Biochemist: The target is a DUF4304 domain-containing protein from the Patescibacteria group, possibly just one domain of it.

Its sequence is: MSLTKKAKDQLIKALFGKASVPRGLFEISQYFKNYGVINFKYEKGENGEIIAISTNFRYGSIITSGTDKYQLDKNIKDAILTSFDIPSSFAKEASIQKIGDKKGKYALA

The starting nanobody, numbered sequentially along its chain, is: QLQLVESGGGLVQAGGSMRLSCAASRNVSGYRMGWHRQAPGKQRELVAKIAGGSLLFADSVKGRFTISRDNTKNTVYLQMNSLKVEDTAVYYCAAKYPGAEERYWGQGTQVTVSS

Predicted complex (target, then binder):
């Protein structure tokens, strides 16, 4: 997550208070309860990047990329937040975590 | 205010291709941009979304549609290939800044796929 994005999300949260809590936090919890983990497959991009493509996301196909495993992990978490319309300022509340090292499995902690 | 104008719609035969454009009235590089569609008698549904380097596609269009943006032109594109009659709908461009409640919509452009 970029620092500029996080700062803007925090300002919006402060200005609008708890009434602005995204419905996406509730929906993501229900999603993982009903359907379990989100799996990603990895492919090598034309410029050497790592491309991640969801294989079992029920609301469509998530596609993102990263230059290394750390950036890819951050981008996958952000892409999941985006799919549920969750601002980055609520990343800790959503608590999305990678499970296992090599398969790209993601769930709530 | 942010205004969105769609273009590129029209009549196309099944199996054909069409490219939709969405021109924004100002810089949208920080916005989550997307395409939705509404067929007659149905509710508006998400087709594709682009945010940063991430894409989301509805399963009904996966592998047939692609979405891209050109931030120098403040424009978002929907490339539609292998079109089917069930893709017939009014296609709407949408923009939302992360964390804001406000979502901006274009006027829509009609896409009609004939068999």
């Amino acid at each position: 997550m970029s620092l500029t994005k996080k700062a803007k999300d925090q300002l919006i949260k402060a200005l609008f208070g708890k009434a602005s809590v995204p419905r996406g936090l509730f929906e993501i919890s229900q999603y993982f309860k009903n359907y379990g983990v989100i799996n990603f497959k990895y492919e090598k991009g034309e410029n050497g990047e790592i491309i991640a493509i969801s294989t079992n996301f029920r609301y469509g196909s998530i596609i993102t990329s990263g230059t290394d495993k750390y950036q890819l992990d951050k981008n996958i978490k952000d892409a999941i937040l985006t799919s549920f319309d969750i601002p980055s300022s609520f990343a800790k509340e959503a608590s999305i975590q990678k499970i296992g090292d090599k398969k790209g499995k993601y769930a709530l902690a | 205010q942010l205004q969105l104008v769609e273009s590129g719609g029209g009549l196309v035969q099944a199996g054909g291709s069409m490219r939709l454009s969405c021109a924004a009235s100002r810089n949208v590089s920080g916005y989550r941009m997307g395409w939705h569609r509404q067929a007659p008698g149905k509710q508006r549904e998400l087709v594709a979304k682009i945010a940063g380097g991430s894409l989301l596609f509805a399963d009904s269009v996966k592998g047939r549609f692609t979405i891209s943006r050109d931030n120098t032109k403040n424009t978002v594109y929907l490339q539609m290939n292998s079109l089917k009659v069930e893709d017939t709908a009014v296609y709407y461009c949408a923009a939302k800044y992360p964390g804001a409640e406000e979502r901006y919509w274009g006027q829509g452009t009609q896409v009609t796929v004939s068999s």

Where is the site?

Structural biologist: The binder's CDR2 pairs with the target strand from S61 to S65, beside a target helix bearing A79, T82 and S83 and a loop bearing D85. These structures and all effects on binding are computed, with nothing measured.

Biochemist: What happens with the binder mutations R32L and Y97R?

Structural biologist: R32, in CDR1, hydrogen-bonds to target T82 and the I86 backbone; Y97, in CDR3, has no lasting contact. The pair is predicted to impair binding. No reliable pose emerges to explain why, and the start remains our reference.

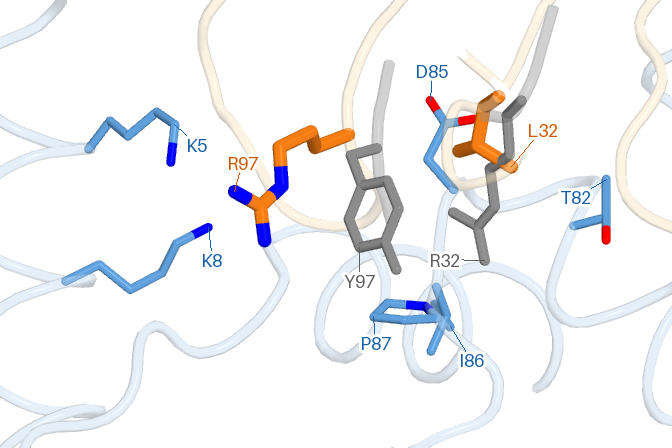
R32L and Y97R near target T82, D85 and I86, with old side chains gray, new ones orange and target residues blue. Throughout, dashed lines are the polar contacts of just the one model drawn; a bond that most other predictions lack is treated as absent in the text.

Biochemist: And R32Q with S54A?

Structural biologist: Besides that arginine, this replaces CDR2's S54, which hydrogen-bonds to target T64 and rests against A79. Predicted binding is about the same. Q32 only grazes the target, while A54 still meets A79, suggesting that neither original side chain is essential.

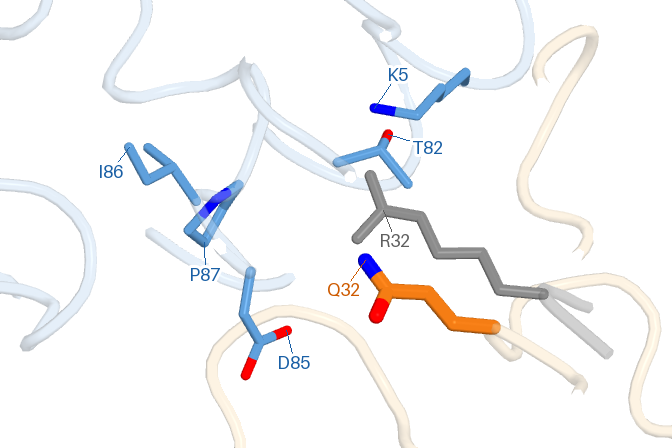
R32Q near target T82, D85 and I86.

Biochemist: What about R32K with L56I?

Structural biologist: R32 leans on target T82, and CDR2's L56 nestles against target F57, G60 and S83. This variant is expected to be a weaker binder. Both mutations are conservative, yet the pose becomes uncertain, and neither can be blamed alone.

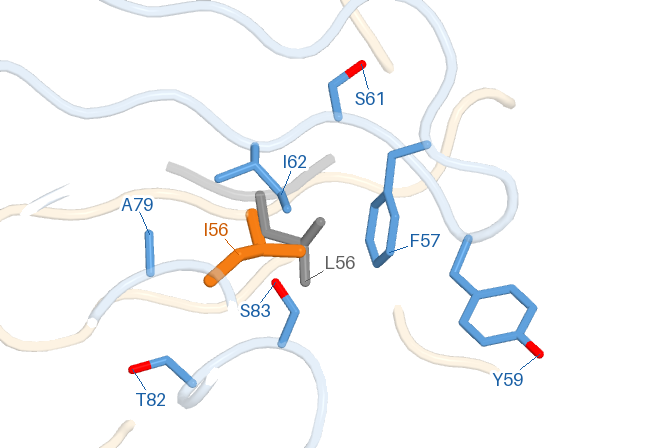
L56I near target F57, S61 and S83.

Biochemist: How do G53S and S54Q fare?

Structural biologist: G53 skims the target strand, where S54 bonds to T64. Together they are expected to hurt. There is no dependable pose, so the cause stays open.

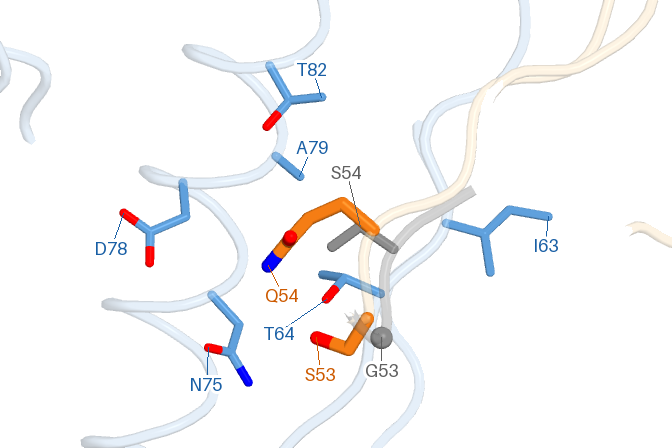
G53S and S54Q near target T64, N75 and A79.

Biochemist: And A51L with L55Y, both in CDR2?

Structural biologist: A51 hardly reaches target T82, and L55 pairs its backbone with target I63. Predicted binding is greatly improved, making this the reference. L51 covers target A79, T82 and S83, while Y55 keeps the backbone bond, although binder K49 loses its salt bridge to target D85. Leucine plausibly fills space against the helix, but the tyrosine may contribute too.

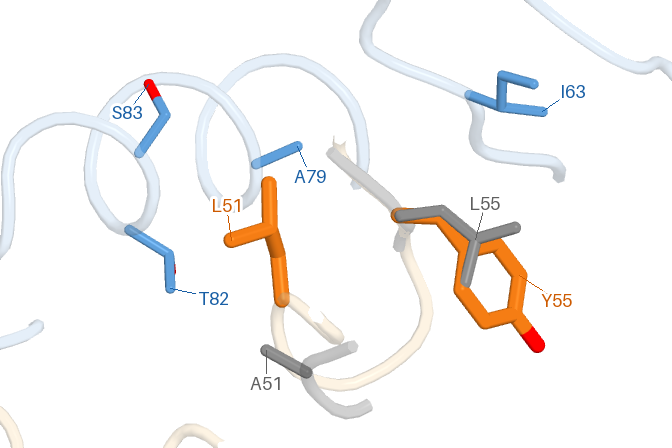
A51L and L55Y near target I63, A79, T82 and S83.

Biochemist: From there, what do S54A and L56F do?

Structural biologist: S54 bonds to target T64, and L56 now lies among target F57, G60, S61 and I62. The variant is expected to be a much weaker binder, with no trustworthy pose. Since S54A was tolerated earlier, I suspect the aromatic ring is too bulky.

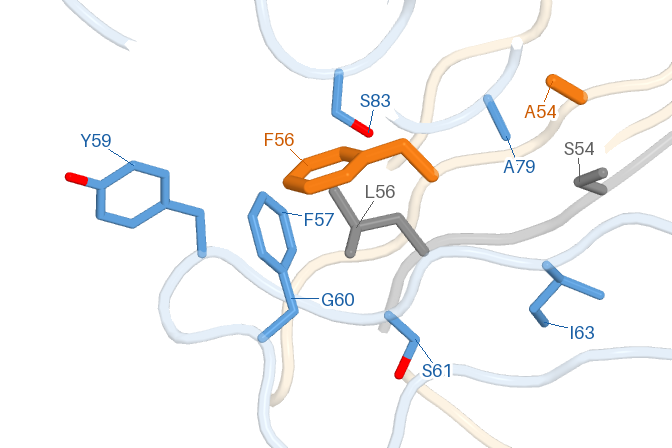
S54A and L56F near target F57, G60, S61 and A79.

Biochemist: Suppose S54A comes with Y55G?

Structural biologist: Both original residues hydrogen-bond to the target strand. Predicted binding is sharply reduced. A54 still touches target T64, and G55 retains the backbone bond to I63, so contacts explain little. Glycine's flexibility may make strand pairing more costly.

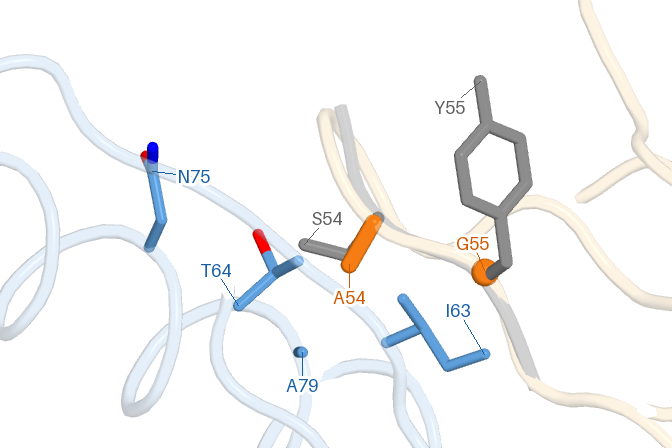
S54A and Y55G near target I63, T64 and A79.

Biochemist: And S54A with G53K?

Structural biologist: G53 only brushes target T64, the hydrogen-bond partner of binder S54. This pair is predicted to improve binding and joins the reference. K53 bonds to T64 through its backbone and lies against target N75, while A54 contacts T64 and A79. Binder Y97 and A100 also reach target F16. The new backbone bond may compensate for the lost hydroxyl.

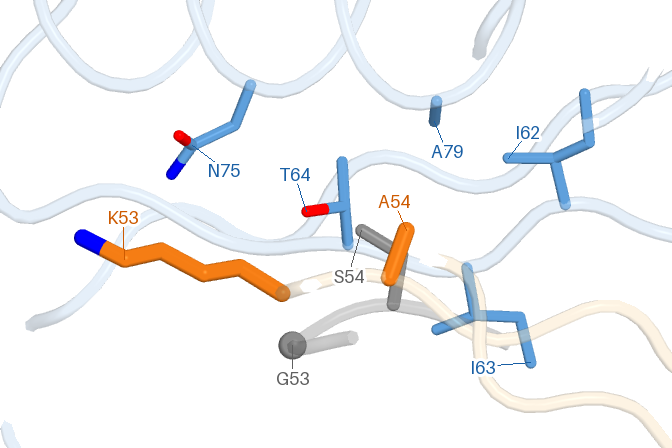
G53K and S54A near target T64, N75 and A79.

Biochemist: What about R32Y with A100S?

Structural biologist: R32 now bonds to the backbone of target T82, and CDR3's A100 touches F16. Predicted binding is essentially unchanged, so the reference stands. In a shifted pose, Y32 hydrogen-bonds to target D85 while S100 loses contact; gains and losses may cancel.

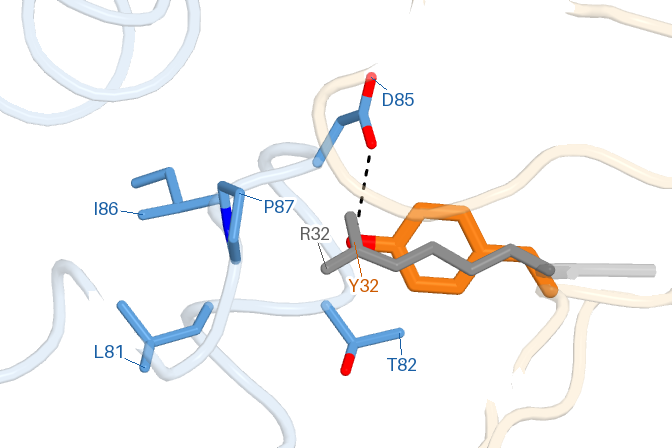
R32Y near target T82, D85 and I86.

Biochemist: What does Y97E do alone?

Structural biologist: Y97 rests against target F16. The mutation is expected to hurt badly. E97 finds no stable partner, the pose moves, and binder L51 leaves target T82 and S83. A negative charge may be unwelcome near the target's hydrophobic F16 and acidic D85.

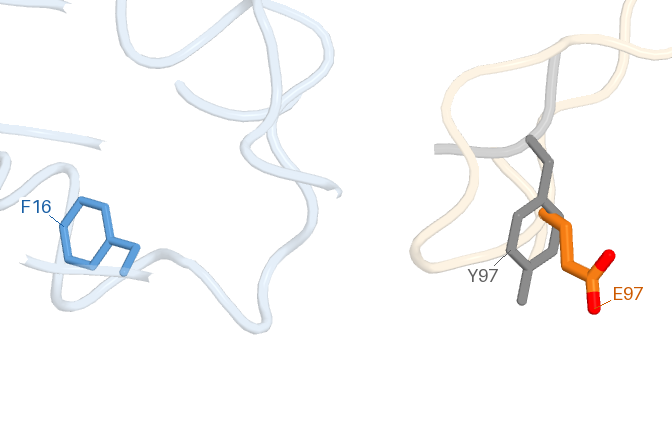
Y97E near target F16.

Biochemist: And Y97L with Y31S?

Structural biologist: Both tyrosines meet target F16, though CDR1's Y31 does so only faintly. This is expected to be a far weaker binder. Neither replacement holds a contact, and L51 again slips off the target helix. The rings may help orient this reference, but their roles aren't separated.

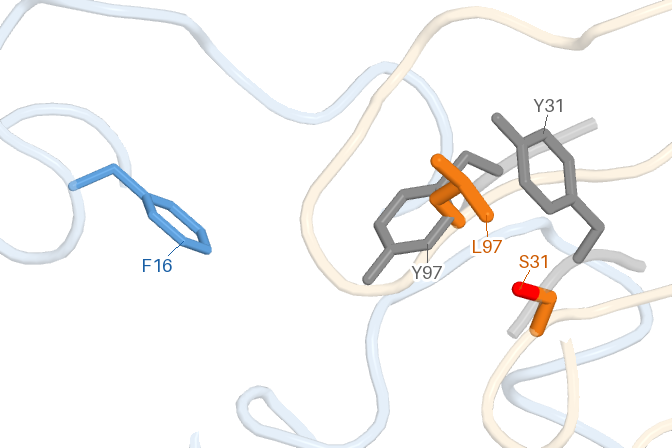
Y31S and Y97L near target F16.

Biochemist: How about Y55F with F57I in the binder's CDR2?

Structural biologist: Y55 pairs with the backbone of target I63; binder F57 pairs with S61 and lays its ring on I63. The mutations are predicted to impair binding severely. Both backbone bonds survive and F55 touches I63, but I57 does not, and CDR3 loses contacts. Losing the ring at 57 may be the larger cost.

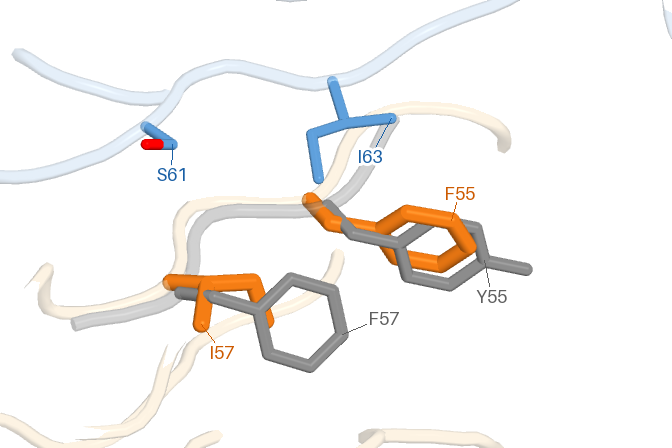
Y55F and F57I near target S61 and I63.

Biochemist: What of L51F with A54D?

Structural biologist: L51 sits against target T82 and S83, and A54 against T64 and A79. Predicted binding is greatly reduced. The pose shifts, F51 scarcely reaches T82, and D54 bonds to T64 while binder K53 loses its bond there. The space beside the helix may accommodate a ring or a charge poorly.

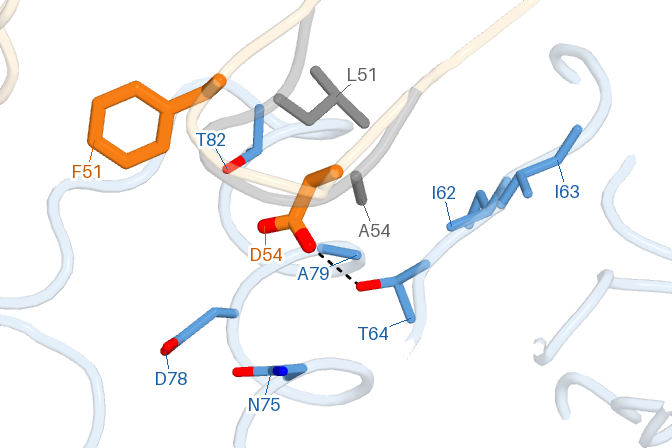
L51F and A54D near target T64, A79 and T82.

Biochemist: And Y55M alone?

Structural biologist: Y55 makes that backbone bond to target I63. Predicted binding holds roughly level. M55 keeps the bond and leans on I63 in a shifted pose, so an aromatic ring seems unnecessary here. The reference retains tyrosine.

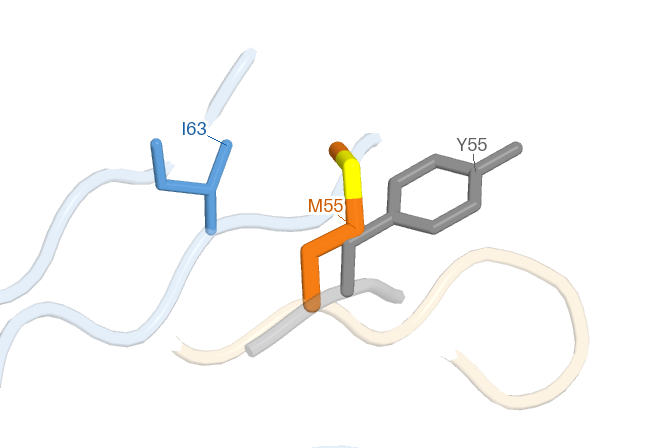
Y55M near target I63.

Biochemist: What does L56V do?

Structural biologist: L56 contacts target F57, G60, S61 and I62. Shortening it is expected to hurt greatly. The binder shifts, and V56 touches only target S83. Valine, shorter and branched closer to the backbone, probably cannot reach into the same recess.

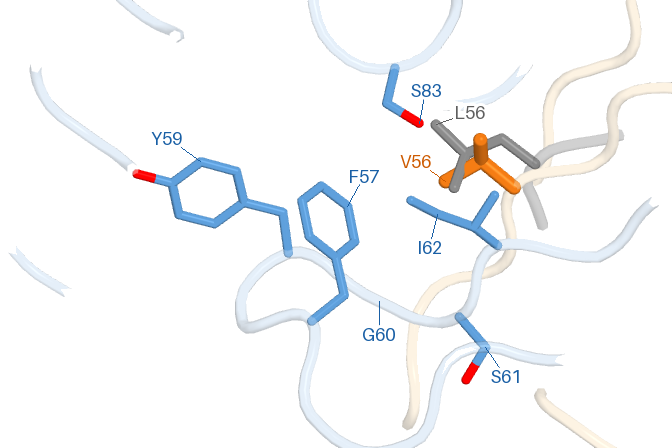
L56V near target F57, G60, I62 and S83.

Biochemist: And L51Q with E102Q?

Structural biologist: L51 covers target T82 and S83, while CDR3's E102 has no persistent contact. This variant is expected to be a weaker binder. Q51 keeps only T82. A polar amide may suit that surface less well than leucine, though E102Q could also matter.

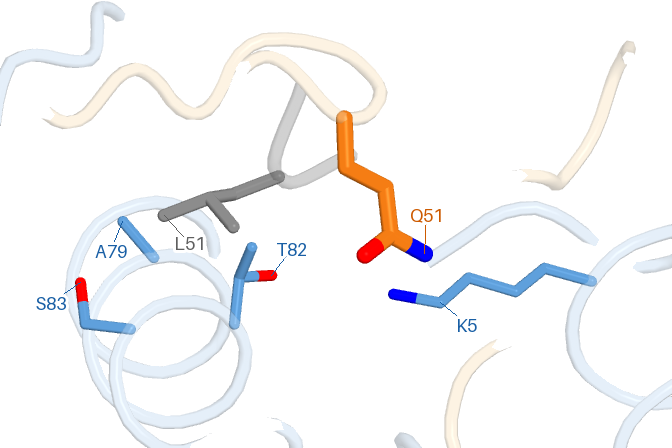
L51Q near target A79, T82 and S83.

Biochemist: How does R32T fare?

Structural biologist: R32 lies against target T82 and bonds to its backbone. The mutation is expected to help, and it enters the reference. T32 makes only glancing contact, but the pose adjusts, and binder K49 takes over the backbone bond and touches target S83. The smaller residue may leave room for that lysine. Binder Y97 leaves target F16, so that contact appears dispensable.

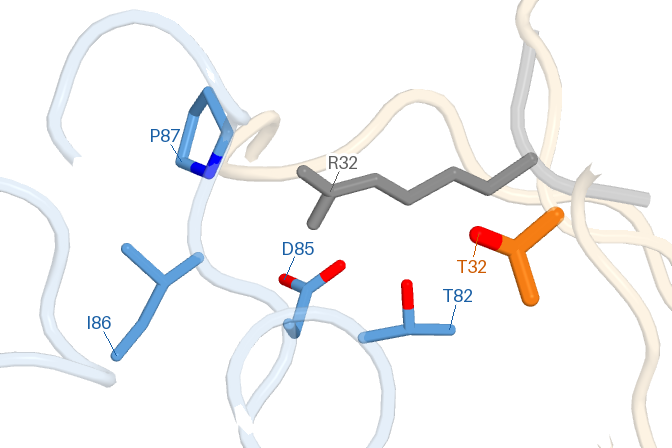
R32T near target T82, D85 and I86.

Biochemist: What about Y55M with Y97L on that background?

Structural biologist: Y55 now both bonds to and rests on target I63, while Y97 just skims target I12 and D85. Predicted binding is little changed, and the reference stays. M55 preserves both interactions, and L97 grazes D85. In this pose, neither ring seems required.

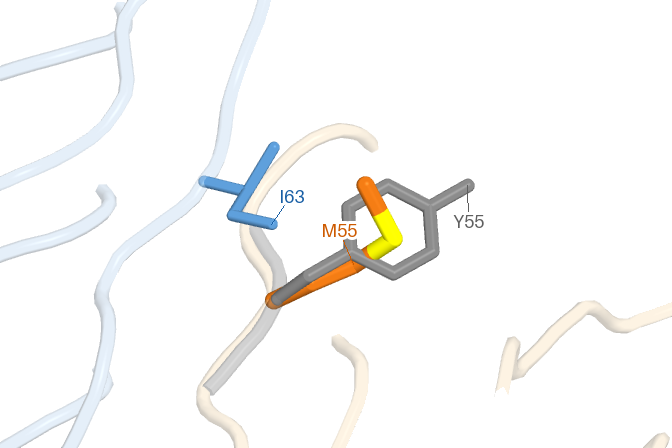
Y55M near target I63.

Biochemist: And T32W with K96Y?

Structural biologist: T32 lightly touches target T82, and CDR3's K96 forms a salt bridge with target D85. The pair is predicted to impair binding greatly, leaving no credible pose. Lost charge pairing or crowding by tryptophan could be responsible.

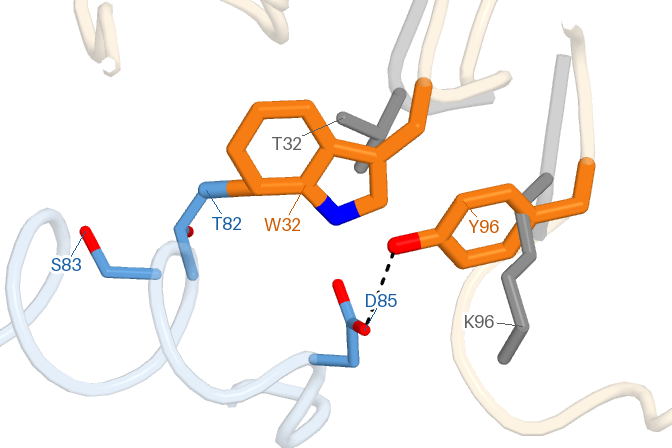
T32W and K96Y near target T82, S83 and D85.

Biochemist: Which design ranks highest overall?

Structural biologist: The one carrying R32T, A51L, G53K, S54A and L55Y. It is expected to be a much stronger binder than the start, and its interface is modelled with confidence.

Its sequence is: QLQLVESGGGLVQAGGSMRLSCAASRNVSGYTMGWHRQAPGKQRELVAKILGKAYLFADSVKGRFTISRDNTKNTVYLQMNSLKVEDTAVYYCAAKYPGAEERYWGQGTQVTVSS

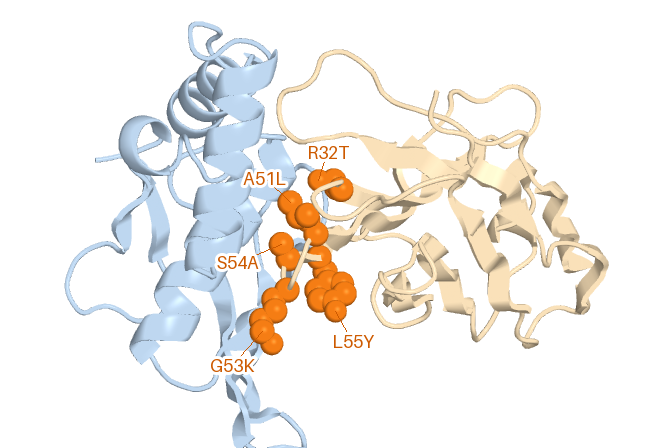
The final complex, with the target pale blue, the binder pale orange and side chains that differ from the start as orange spheres.

Biochemist: So what does this target want from a binder?

Structural biologist: The predictions favor a CDR2 whose backbone at 53, 55 and 57 hydrogen-bonds to target T64, I63 and S61. Around that pairing, they favor leucine at 51 against the helix, leucine at 56 beside target F57, tyrosine or methionine at 55, and phenylalanine at 57 over I63. Lysine at 53 and alanine at 54 are favored as a pair. Threonine is preferred to arginine at 32, with binder K49 bonding to target T82, while binder K96 and the G99 backbone engage target D85.

The clearest things to avoid are valine at 56 and glutamate at 97. Paired mutations also argue, less directly, against isoleucine or phenylalanine at 56, glycine at 55, an aromatic or polar residue at 51, aspartate at 54, and giving up the positive charge at 96.